# A Minibinder Against an LpdD-like Chaperone-like Protein: A Study in Molecular Recognition

The target is the LpdD-like chaperone-like domain-containing protein from Propionispora.

Target sequence: MKTIELTKGSGRTKVTLICDRMGTGLVVRIFNEAEHIGAVAVGEYDHAHERASCSLINRLGHKDDVIALPVAHRIARKTKNPVCVIAGVHLDNITPSEISVLTYGYEKLVDEMLGMLEAGVI

Starting minibinder sequence: SEEELAEDIMEVLEELAEETDDEEVRQALLYMLLGVEQEYNMAKRDGDDFEEFFGPVKYFFGYYEGFLGYHLRRFPREIREEFERLLEELRRQ

Backbone model:
């Protein structure tokens, strides 16, 4: 099993990241207790132009693209390998404070995941 | 500068979110801000390199443009015009 599972935060801002290897690439899920498939972003690294490129599929009525796309962009740029990010995070009546905590949370989970990948954990 | 434009975009999104009493509009603006902030944070981590910032951010604004365009007419003219100016500048990136 080539899986990393990380969780951060509590209550409404608790968020989980699960990362699986798929060949040289990664499949990453980011979700809270209301987990679902809201958006899917695929990131690739263009070695010739030294930049990441992403494609996005967003489900109607969902705003998870604001999580999926930047995360896929970051991971593809850092790992220089393909990544598929599936985001499923929902909070009713989210406040600015909750946005900050949530954003900090999953950005830290991505940091930890990247560190574990560099260390060869999976 | 590209960095100033990125910061202006975040600032306007925050201001719009504070000004609206429409929960759907406020949520959309806060989610857009979340996405923009992540791209900004990445650019800062890459030594203030904003080259890869504008592609993803243009996508977010394109995706929400129809929804926000309808609701922007309820905002004070000055804020709406600043937002529209930033959108035009963003499109040129």

The structures and the binding outcomes described here are all computed, the outcomes being judged from predicted complexes; nothing was measured.

## 1. Y64R

The first candidate carried a single mutation in the binder's third helix, Y64R, and it was computed to be strongly favorable. The starting design had no reliably predicted placement on the target, so nothing certain can be said of what Tyr64 touched. In the new model, the binder's Arg64 formed a salt bridge with the target's Asp65. A likely reason for the gain is charge: arginine offers a positive partner to an acidic residue, which tyrosine cannot. Arg64 was carried forward.

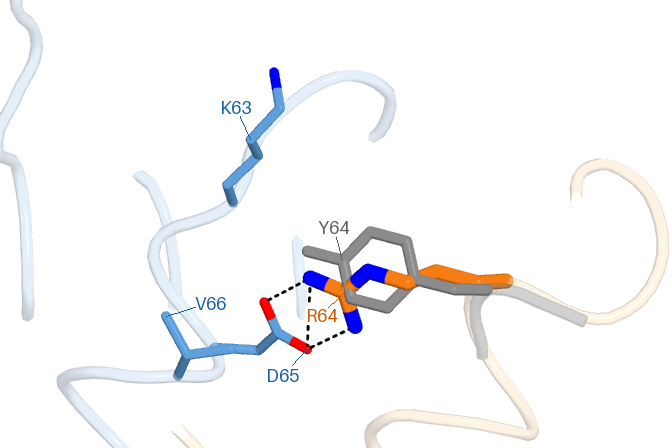
Close-up of Y64R with the old side chain in gray, the new one in orange and the target's Lys63, Asp65 and Val66 in blue. The close-ups each come from a single predicted structure, whose polar contacts are dashed; the description keeps to bonds found in a majority of the models.

## 2. E39M/D46G/E51P/F60N

This candidate changed two residues in the binder's helix 2 (E39M/D46G) and two in helix 3 (E51P/F60N). Together they were predicted to be highly deleterious, and the best design so far stayed as it was. Before the change, Glu39 lay against the target's Pro70 and His73 and hydrogen-bonded to His73. Asp46 paired with the target's Arg77, Glu51 with its Arg51, and Phe60 covered Asp65, Val66, Leu69 and Pro70. The variant had no dependable placement, so its contacts cannot be compared. Glycine and proline both tend to weaken helices, which may have contributed, but the four effects cannot be separated.

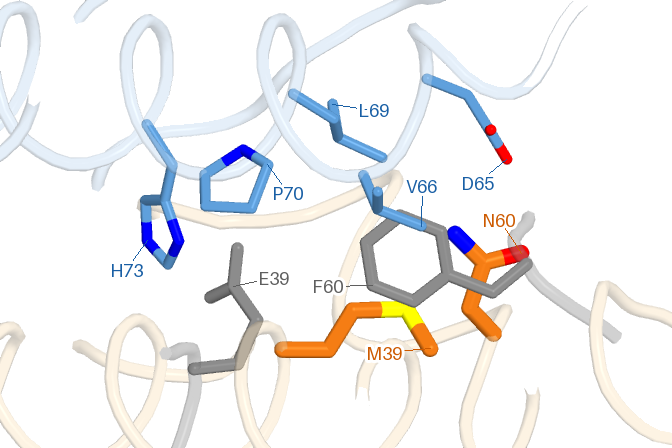
Close-up of F60N and E39M, with the variant laid onto the earlier design's pose, beside the target's Asp65, Val66, Leu69, Pro70 and His73.

## 3. Q27E/E37Q/Q38L/P56I

Three mutations in helix 2 and one in helix 3 made up this candidate, for which predicted affinity was higher. The binder's Gln38 had hydrogen-bonded to the backbone of the target's Val66 and to Tyr106, while resting on Pro70. Leu38 gave up those hydrogen bonds but lay against Pro70, Thr103, Tyr106 and Glu107. Gln37 newly touched Thr103, and Ile56 kept Pro56's contact with Leu69 while adding His73. Glu27 lost a hydrogen bond to the backbone of Ile94 and kept only light contacts. The gain may reflect greater nonpolar contact from Leu38 and Ile56, though no mutation was tested alone. All four were carried forward.

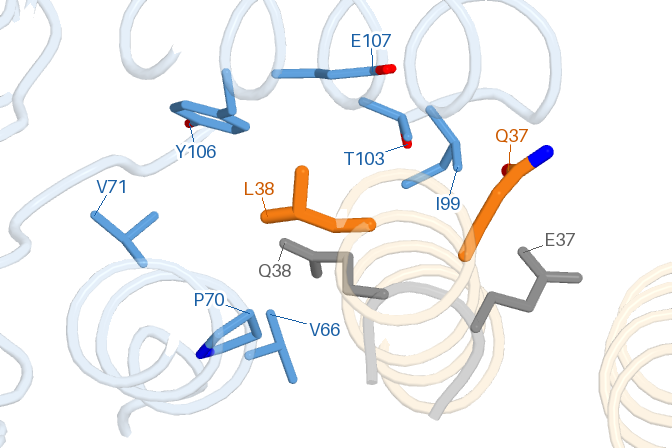
Close-up of Q38L and E37Q beside the target's Val66, Pro70, Val71, Ile99, Thr103, Tyr106 and Glu107.

## 4. E39D/R45A/D48N/E52K

The next candidate altered the binder's helix 2 at Glu39 and Arg45, the following loop at Asp48, and helix 3 at Glu52. It was expected to hurt binding badly, and none of its mutations was kept. Arg45 had bridged to the target's Asp111; Ala45 only grazed Arg74 and Glu107. Asp48 had paired with Arg77, whereas Asn48 held no lasting contact. Glu52 had paired with Arg77 and hydrogen-bonded to His73 and to the backbone of Ala52; Lys52 instead paired with the target's Glu50. Asp39 still lay against Pro70. The probable weakness was the loss of well-matched charges, although Asp46 did gain a bridge to Arg77.

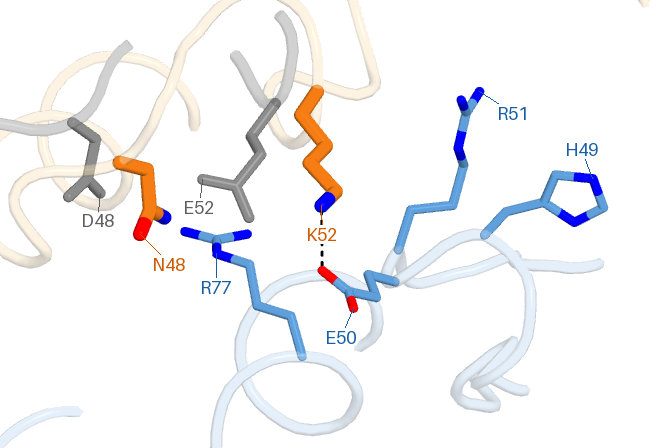
Close-up of E52K and D48N, with the old binder laid onto the new pose, beside the target's His49, Glu50, Arg51 and Arg77.

## 5. R45K

Tested alone near the end of helix 2, R45K was predicted to be neutral, so the best design so far kept Arg45. That arginine bridged to the target's Asp111 but sat near the like-charged Arg74. Lys45 paired with both Glu107 and Asp111, yet came close to Lys108, another positive charge. The swap preserved the binder's positive charge, which may be why so little changed.

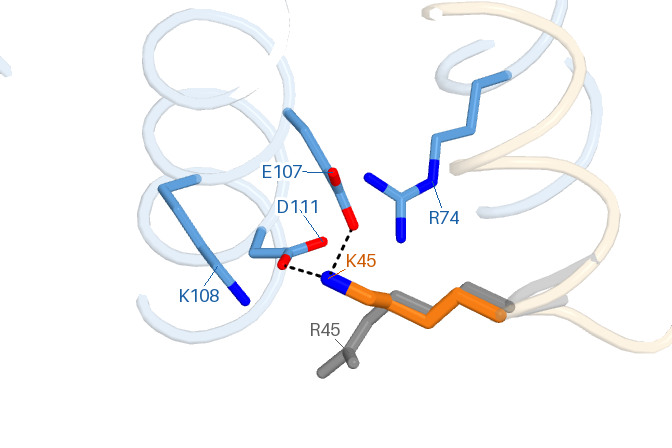
Close-up of R45K beside the target's Arg74, Glu107, Lys108 and Asp111.

## 6. R45K/D48E/E52D/Y59H

Here R45K returned alongside a loop mutation, D48E, and two in helix 3, E52D/Y59H. The combination was computed to be favorable, and all four mutations entered the best design so far. Lys45 bridged to the target's Glu107 and Asp111. Glu48 retained Asp48's pairing with Arg77, while Asp52 exchanged Glu52's bridge to Arg77 for one to Arg51 and kept its hydrogen bond to His73. His59 still lay against Leu56 and Leu69 and gained a hydrogen bond to Asp65. Since R45K alone had made little difference, the improvement probably depended on the other mutations or on the combination. The contacts do not say which mattered most.

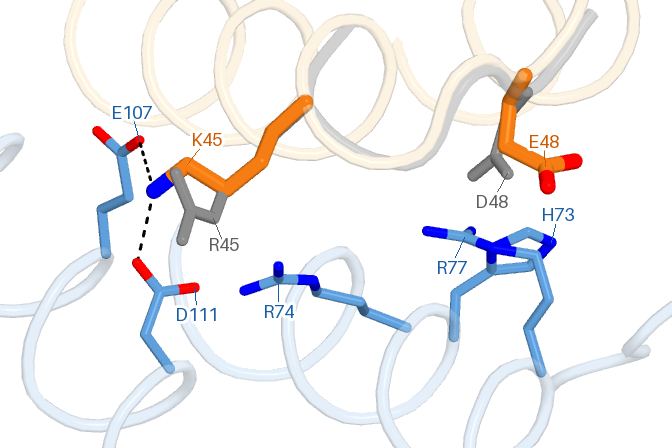
Close-up of R45K and D48E beside the target's His73, Arg74, Arg77, Glu107 and Asp111.

## 7. L30A/L34V/D46Q/E48D

This candidate shortened two leucines in helix 2, neutralized Asp46 and shortened the loop's Glu48. Its predicted affinity was lower, and the best design so far was retained. Leu30 had touched the target's Ile94, Thr95, Pro96 and Ile99; Ala30 kept only Ile99. Val34 also kept Ile99 but lost Leu34's contact with Leu102. Gln46 hydrogen-bonded to Arg74 in place of Asp46's bridges to Arg74, Arg77 and Lys78, while Asp48 still paired with Arg77. Smaller side chains and a lost negative charge plausibly weakened the interface together.

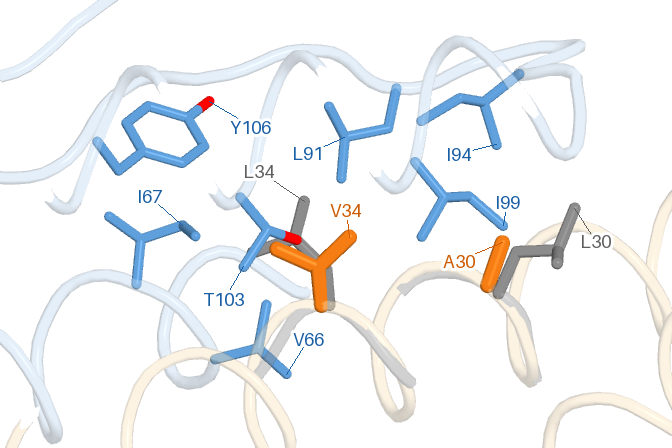
Close-up of L34V and L30A beside the target's Val66, Ile67, Leu91, Ile94, Ile99, Thr103 and Tyr106.

## 8. Y31F/E48D/I56R/F60L

Four positions changed: Tyr31 in helix 2, Glu48 in the loop, and Ile56 and Phe60 in helix 3. The set was predicted to be severely damaging and was not adopted. Phe31 kept Tyr31's contacts with the target's Lys63, Val66 and Ile94 but lost its hydrogen bond to the backbone of Leu91. Asp48 maintained the pairing with Arg77. Arg56 hydrogen-bonded to His73 but no longer covered Leu69 or Pro70, and Leu60 lost Phe60's contact with Pro70. Placing a charged arginine where isoleucine had met nonpolar residues is a plausible problem, but this set does not isolate it.

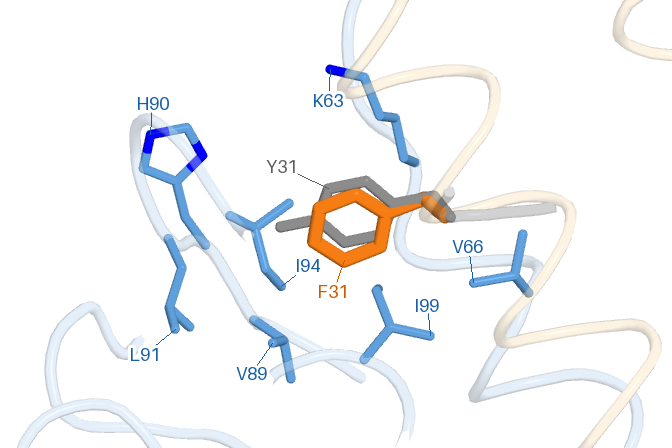
Close-up of Y31F beside the target's Lys63, Val66, Val89, His90, Leu91, Ile94 and Ile99.

## 9. E23R/G35S/L38F/D46T

All four mutations of this candidate lay in the binder's helix 2. Predicted affinity was far lower, leaving the best design so far in place. Position 23 only grazed the target's Asn93 before and after. Ser35 made firmer contact with Val66 and Pro70 than Gly35 had, while Phe38 reached Arg74 but lost Tyr106. Thr46 brushed Arg74 and formed none of Asp46's three salt bridges. The whole binder also shifted on the target. Loss of the negative charge at position 46 may have contributed, but the shift makes individual effects hard to read.

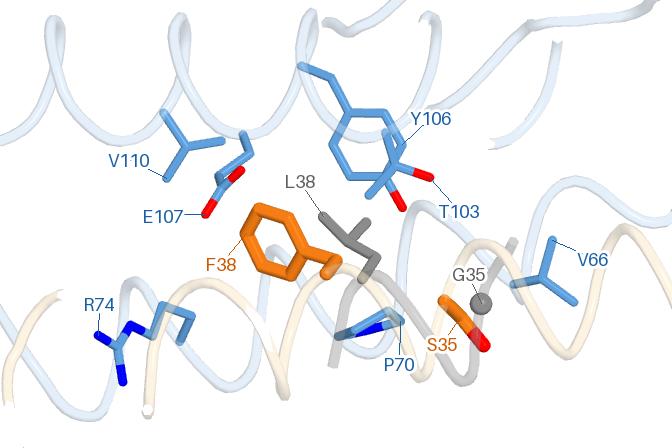
Close-up of L38F and G35S beside the target's Val66, Pro70, Arg74, Thr103, Tyr106, Glu107 and Val110.

## 10. L38T/E48H/D49H/Y63W

This candidate combined a helix 2 mutation, two loop mutations and one in helix 3. It was computed to be highly unfavorable and was set aside. Thr38 hydrogen-bonded to the target's Tyr106 and still touched Pro70, but lost Leu38's contact with Glu107. His48 lay against Arg77 without Glu48's salt bridge. His49 lost a slight contact with Arg51, and Trp63 lost both Tyr63's hydrogen bond to Asn58 and its contact with Asp65. Replacing acidic residues near the target's arginines probably weakened charge pairing, though other changes accompanied it.

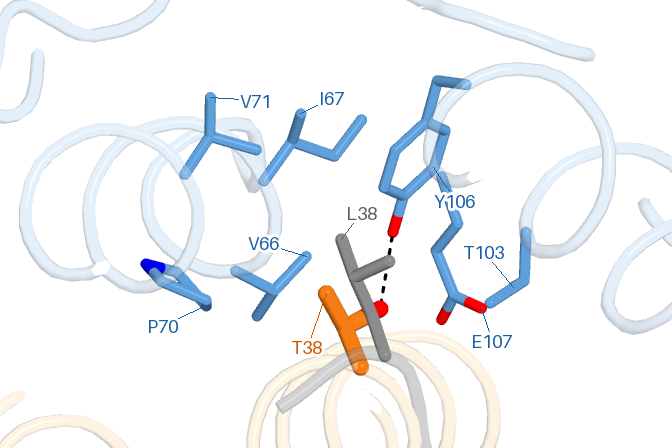
Close-up of L38T beside the target's Val66, Ile67, Pro70, Val71, Thr103, Tyr106 and Glu107.

## 11. Y31F

Tried alone in helix 2, Y31F was predicted to be tolerated, with essentially no change in affinity; Tyr31 was retained. Phe31 still lay against the target's Lys63, Val66 and Ile94, although the hydrogen bond from Tyr31 to the backbone of Leu91 was gone. The preserved aromatic contact may explain the small effect. It also suggests that Y31F was not, by itself, the main fault in the earlier four-mutation candidate.

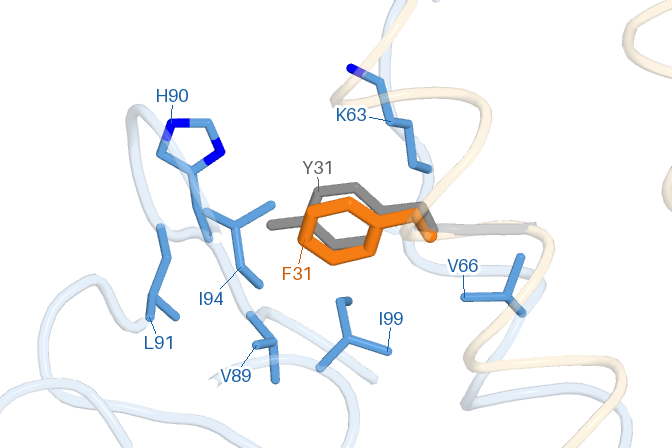
Close-up of Y31F, tested alone, beside the target's Lys63, Val66, Val89, His90, Leu91, Ile94 and Ile99.

## 12. E14L/L38F/M42Q/D52E

Mutations in all three of the binder's helices came together here. The candidate was expected to hurt binding greatly, and the best design so far did not change. Leu14 gained contact with the target's Pro96, and Phe38 kept all of Leu38's contacts while adding Val71. Gln42 hydrogen-bonded to Arg74 but lost Met42's contact with Pro70. Glu52 paired with Arg77 rather than Arg51 and lost Asp52's hydrogen bond to His73. These mixed gains and losses do not clearly explain so large a decline.

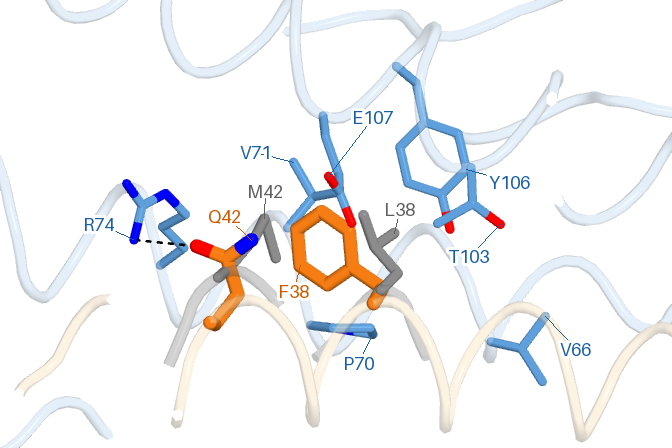
Close-up of L38F and M42Q beside the target's Val66, Pro70, Val71, Arg74, Thr103, Tyr106 and Glu107.

## 13. E39F/K45R/D52E/G66D

This candidate changed helix 2 at positions 39 and 45 and helix 3 at positions 52 and 66. It was predicted to be deleterious, so the best design so far remained in force. Phe39 added the target's His73 to Glu39's contact with Pro70. Arg45 kept the bridge to Asp111 but lost the one to Glu107, and lay near the like-charged Arg74 and Lys108. Glu52 kept its hydrogen bond to His73 but lost the bridge to Arg51; position 66 made no lasting contact either way. Fewer salt bridges may have weakened the interface, but no single mutation can be blamed.

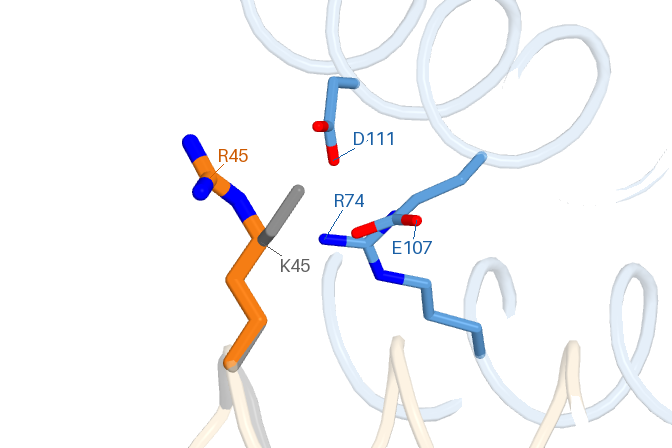
Close-up of K45R beside the target's Arg74, Glu107 and Asp111.

## 14. Q37L/L38K/E39V/E51I

Three neighboring residues in helix 2 and one in helix 3 were replaced. The combination was computed to be very unfavorable and was not carried forward. Gln37 had touched the target's Thr103, Leu38 had covered Pro70, Tyr106 and Glu107, Glu39 had met Pro70, and Glu51 had bridged to Arg51. The new model gave no trustworthy placement, so the replacements' contacts are unknown. Losing Glu51's negative charge opposite Arg51 is one plausible weakness among several.

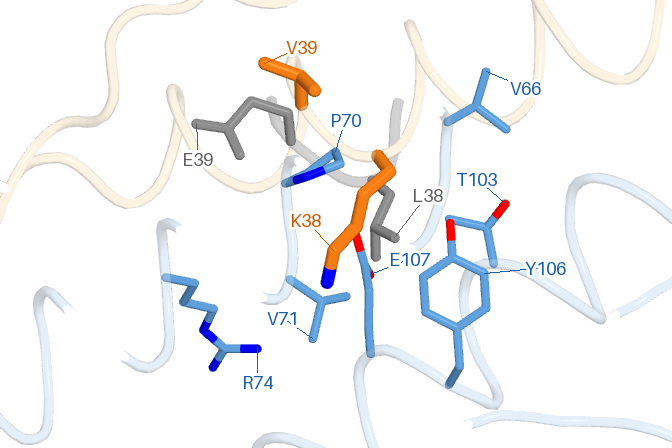
Close-up of L38K and E39V beside the target's Val66, Pro70, Val71, Arg74, Thr103, Tyr106 and Glu107.

## 15. E23K/E27D/D46G/D52Q

Three mutations in helix 2 joined one in helix 3. Predicted affinity dropped sharply, and the best design so far was kept. Lys23 still only skimmed the target's Asn93, while Asp27 gained a hydrogen bond to that residue's backbone. Gly46 lost all of Asp46's bridges to Arg74, Arg77 and Lys78. Gln52 touched Arg51 and His73 but had neither Asp52's bridge to the former nor its hydrogen bond to the latter. Removing two negative charges from a strongly basic part of the target likely mattered, although their shares cannot be separated.

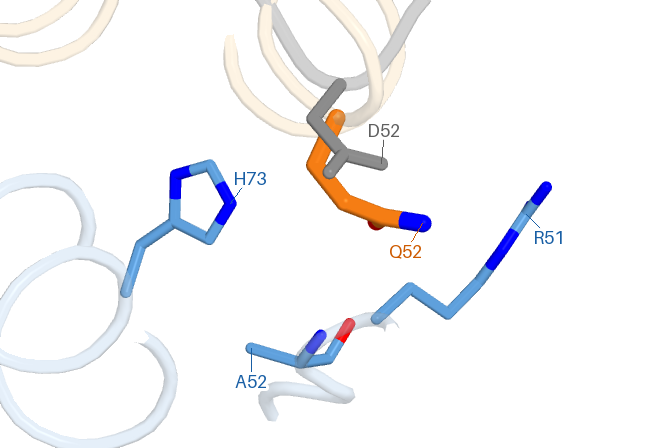
Close-up of D52Q beside the target's Arg51, Ala52 and His73.

## 16. E27V/L30K/Y31F/Q37R

Four helix 2 mutations formed this candidate, which was predicted to be highly damaging; the best design so far stood. Glu27 had made only light contacts, whereas Leu30 had lain against the target's Ile94, Thr95, Pro96 and Ile99. Tyr31 had touched Lys63, Val66 and Ile94, and Gln37 had met Thr103. No reliable placement emerged for the variant. Y31F alone had been tolerated, so the trouble more likely involved the other changes; a charged Lys30 in Leu30's largely nonpolar surroundings is one candidate cause.

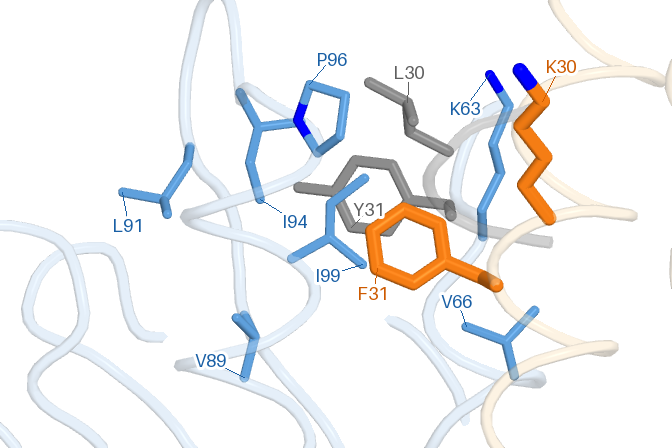
Close-up of Y31F and L30K beside the target's Lys63, Val66, Val89, Leu91, Ile94, Pro96 and Ile99.

## The resulting design

The overall best was the candidate from section 6, predicted to be far better than the starting design. It combined Y64R/Q27E/E37Q/Q38L/P56I/R45K/D48E/E52D/Y59H.

Final minibinder sequence: SEEELAEDIMEVLEELAEETDDEEVREALLYMLLGVQLEYNMAKKDGEDFEDFFGIVKHFFGYREGFLGYHLRRFPREIREEFERLLEELRRQ

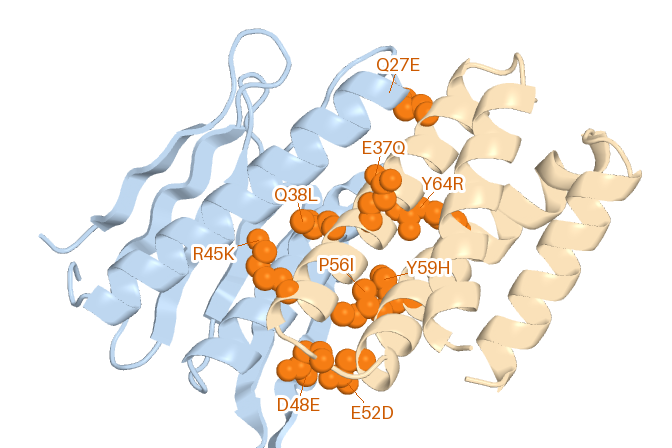
The whole final complex, with the target in pale blue, the binder in pale orange and the side chains that differ from the start shown as orange spheres.

## What this target wants from a binder

The predictions favor a nonpolar core flanked by matched charges. In the binder's helix 2, Leu30 and Leu34 meet the target's Ile94, Ile99 and Leu102, while Leu38 meets Pro70 and Tyr106. Helix 3 adds Ile56 and Phe60 around Leu69 and Pro70. These positions favor sizeable nonpolar side chains: candidates that shortened Leu30 and Leu34, or put a charge at position 30, 38 or 56, all fared worse, though always alongside other mutations. Size alone is no guarantee, since both candidates with Phe38 also declined. Tyr31 can become phenylalanine with little predicted cost.

Around that core, acidic binder residues suit the target's basic patch. Asp46, Glu48, Glu51 and Asp52 face Arg51, Arg74, Arg77 and Lys78, and every candidate that neutralized or reversed one of these charges was predicted to be worse. Keeping the charge was not always enough: candidates returning position 48 to aspartate or position 52 to glutamate also declined, in company with other changes. Positive charge belongs opposite the target's acidic residues, with Arg64 facing Asp65 and Lys45 facing Glu107 and Asp111. Only the Arg64 gain was isolated; at position 45, lysine and arginine were nearly interchangeable when tested alone.

The predictions therefore advise against trimming the nonpolar core, burying charge within it, or removing acidic residues from the basic patch. Glycine or proline within the interface helices also looks risky, though neither was tested alone. New contacts should not be trusted by themselves, because several candidates gained them and were still predicted to bind less well.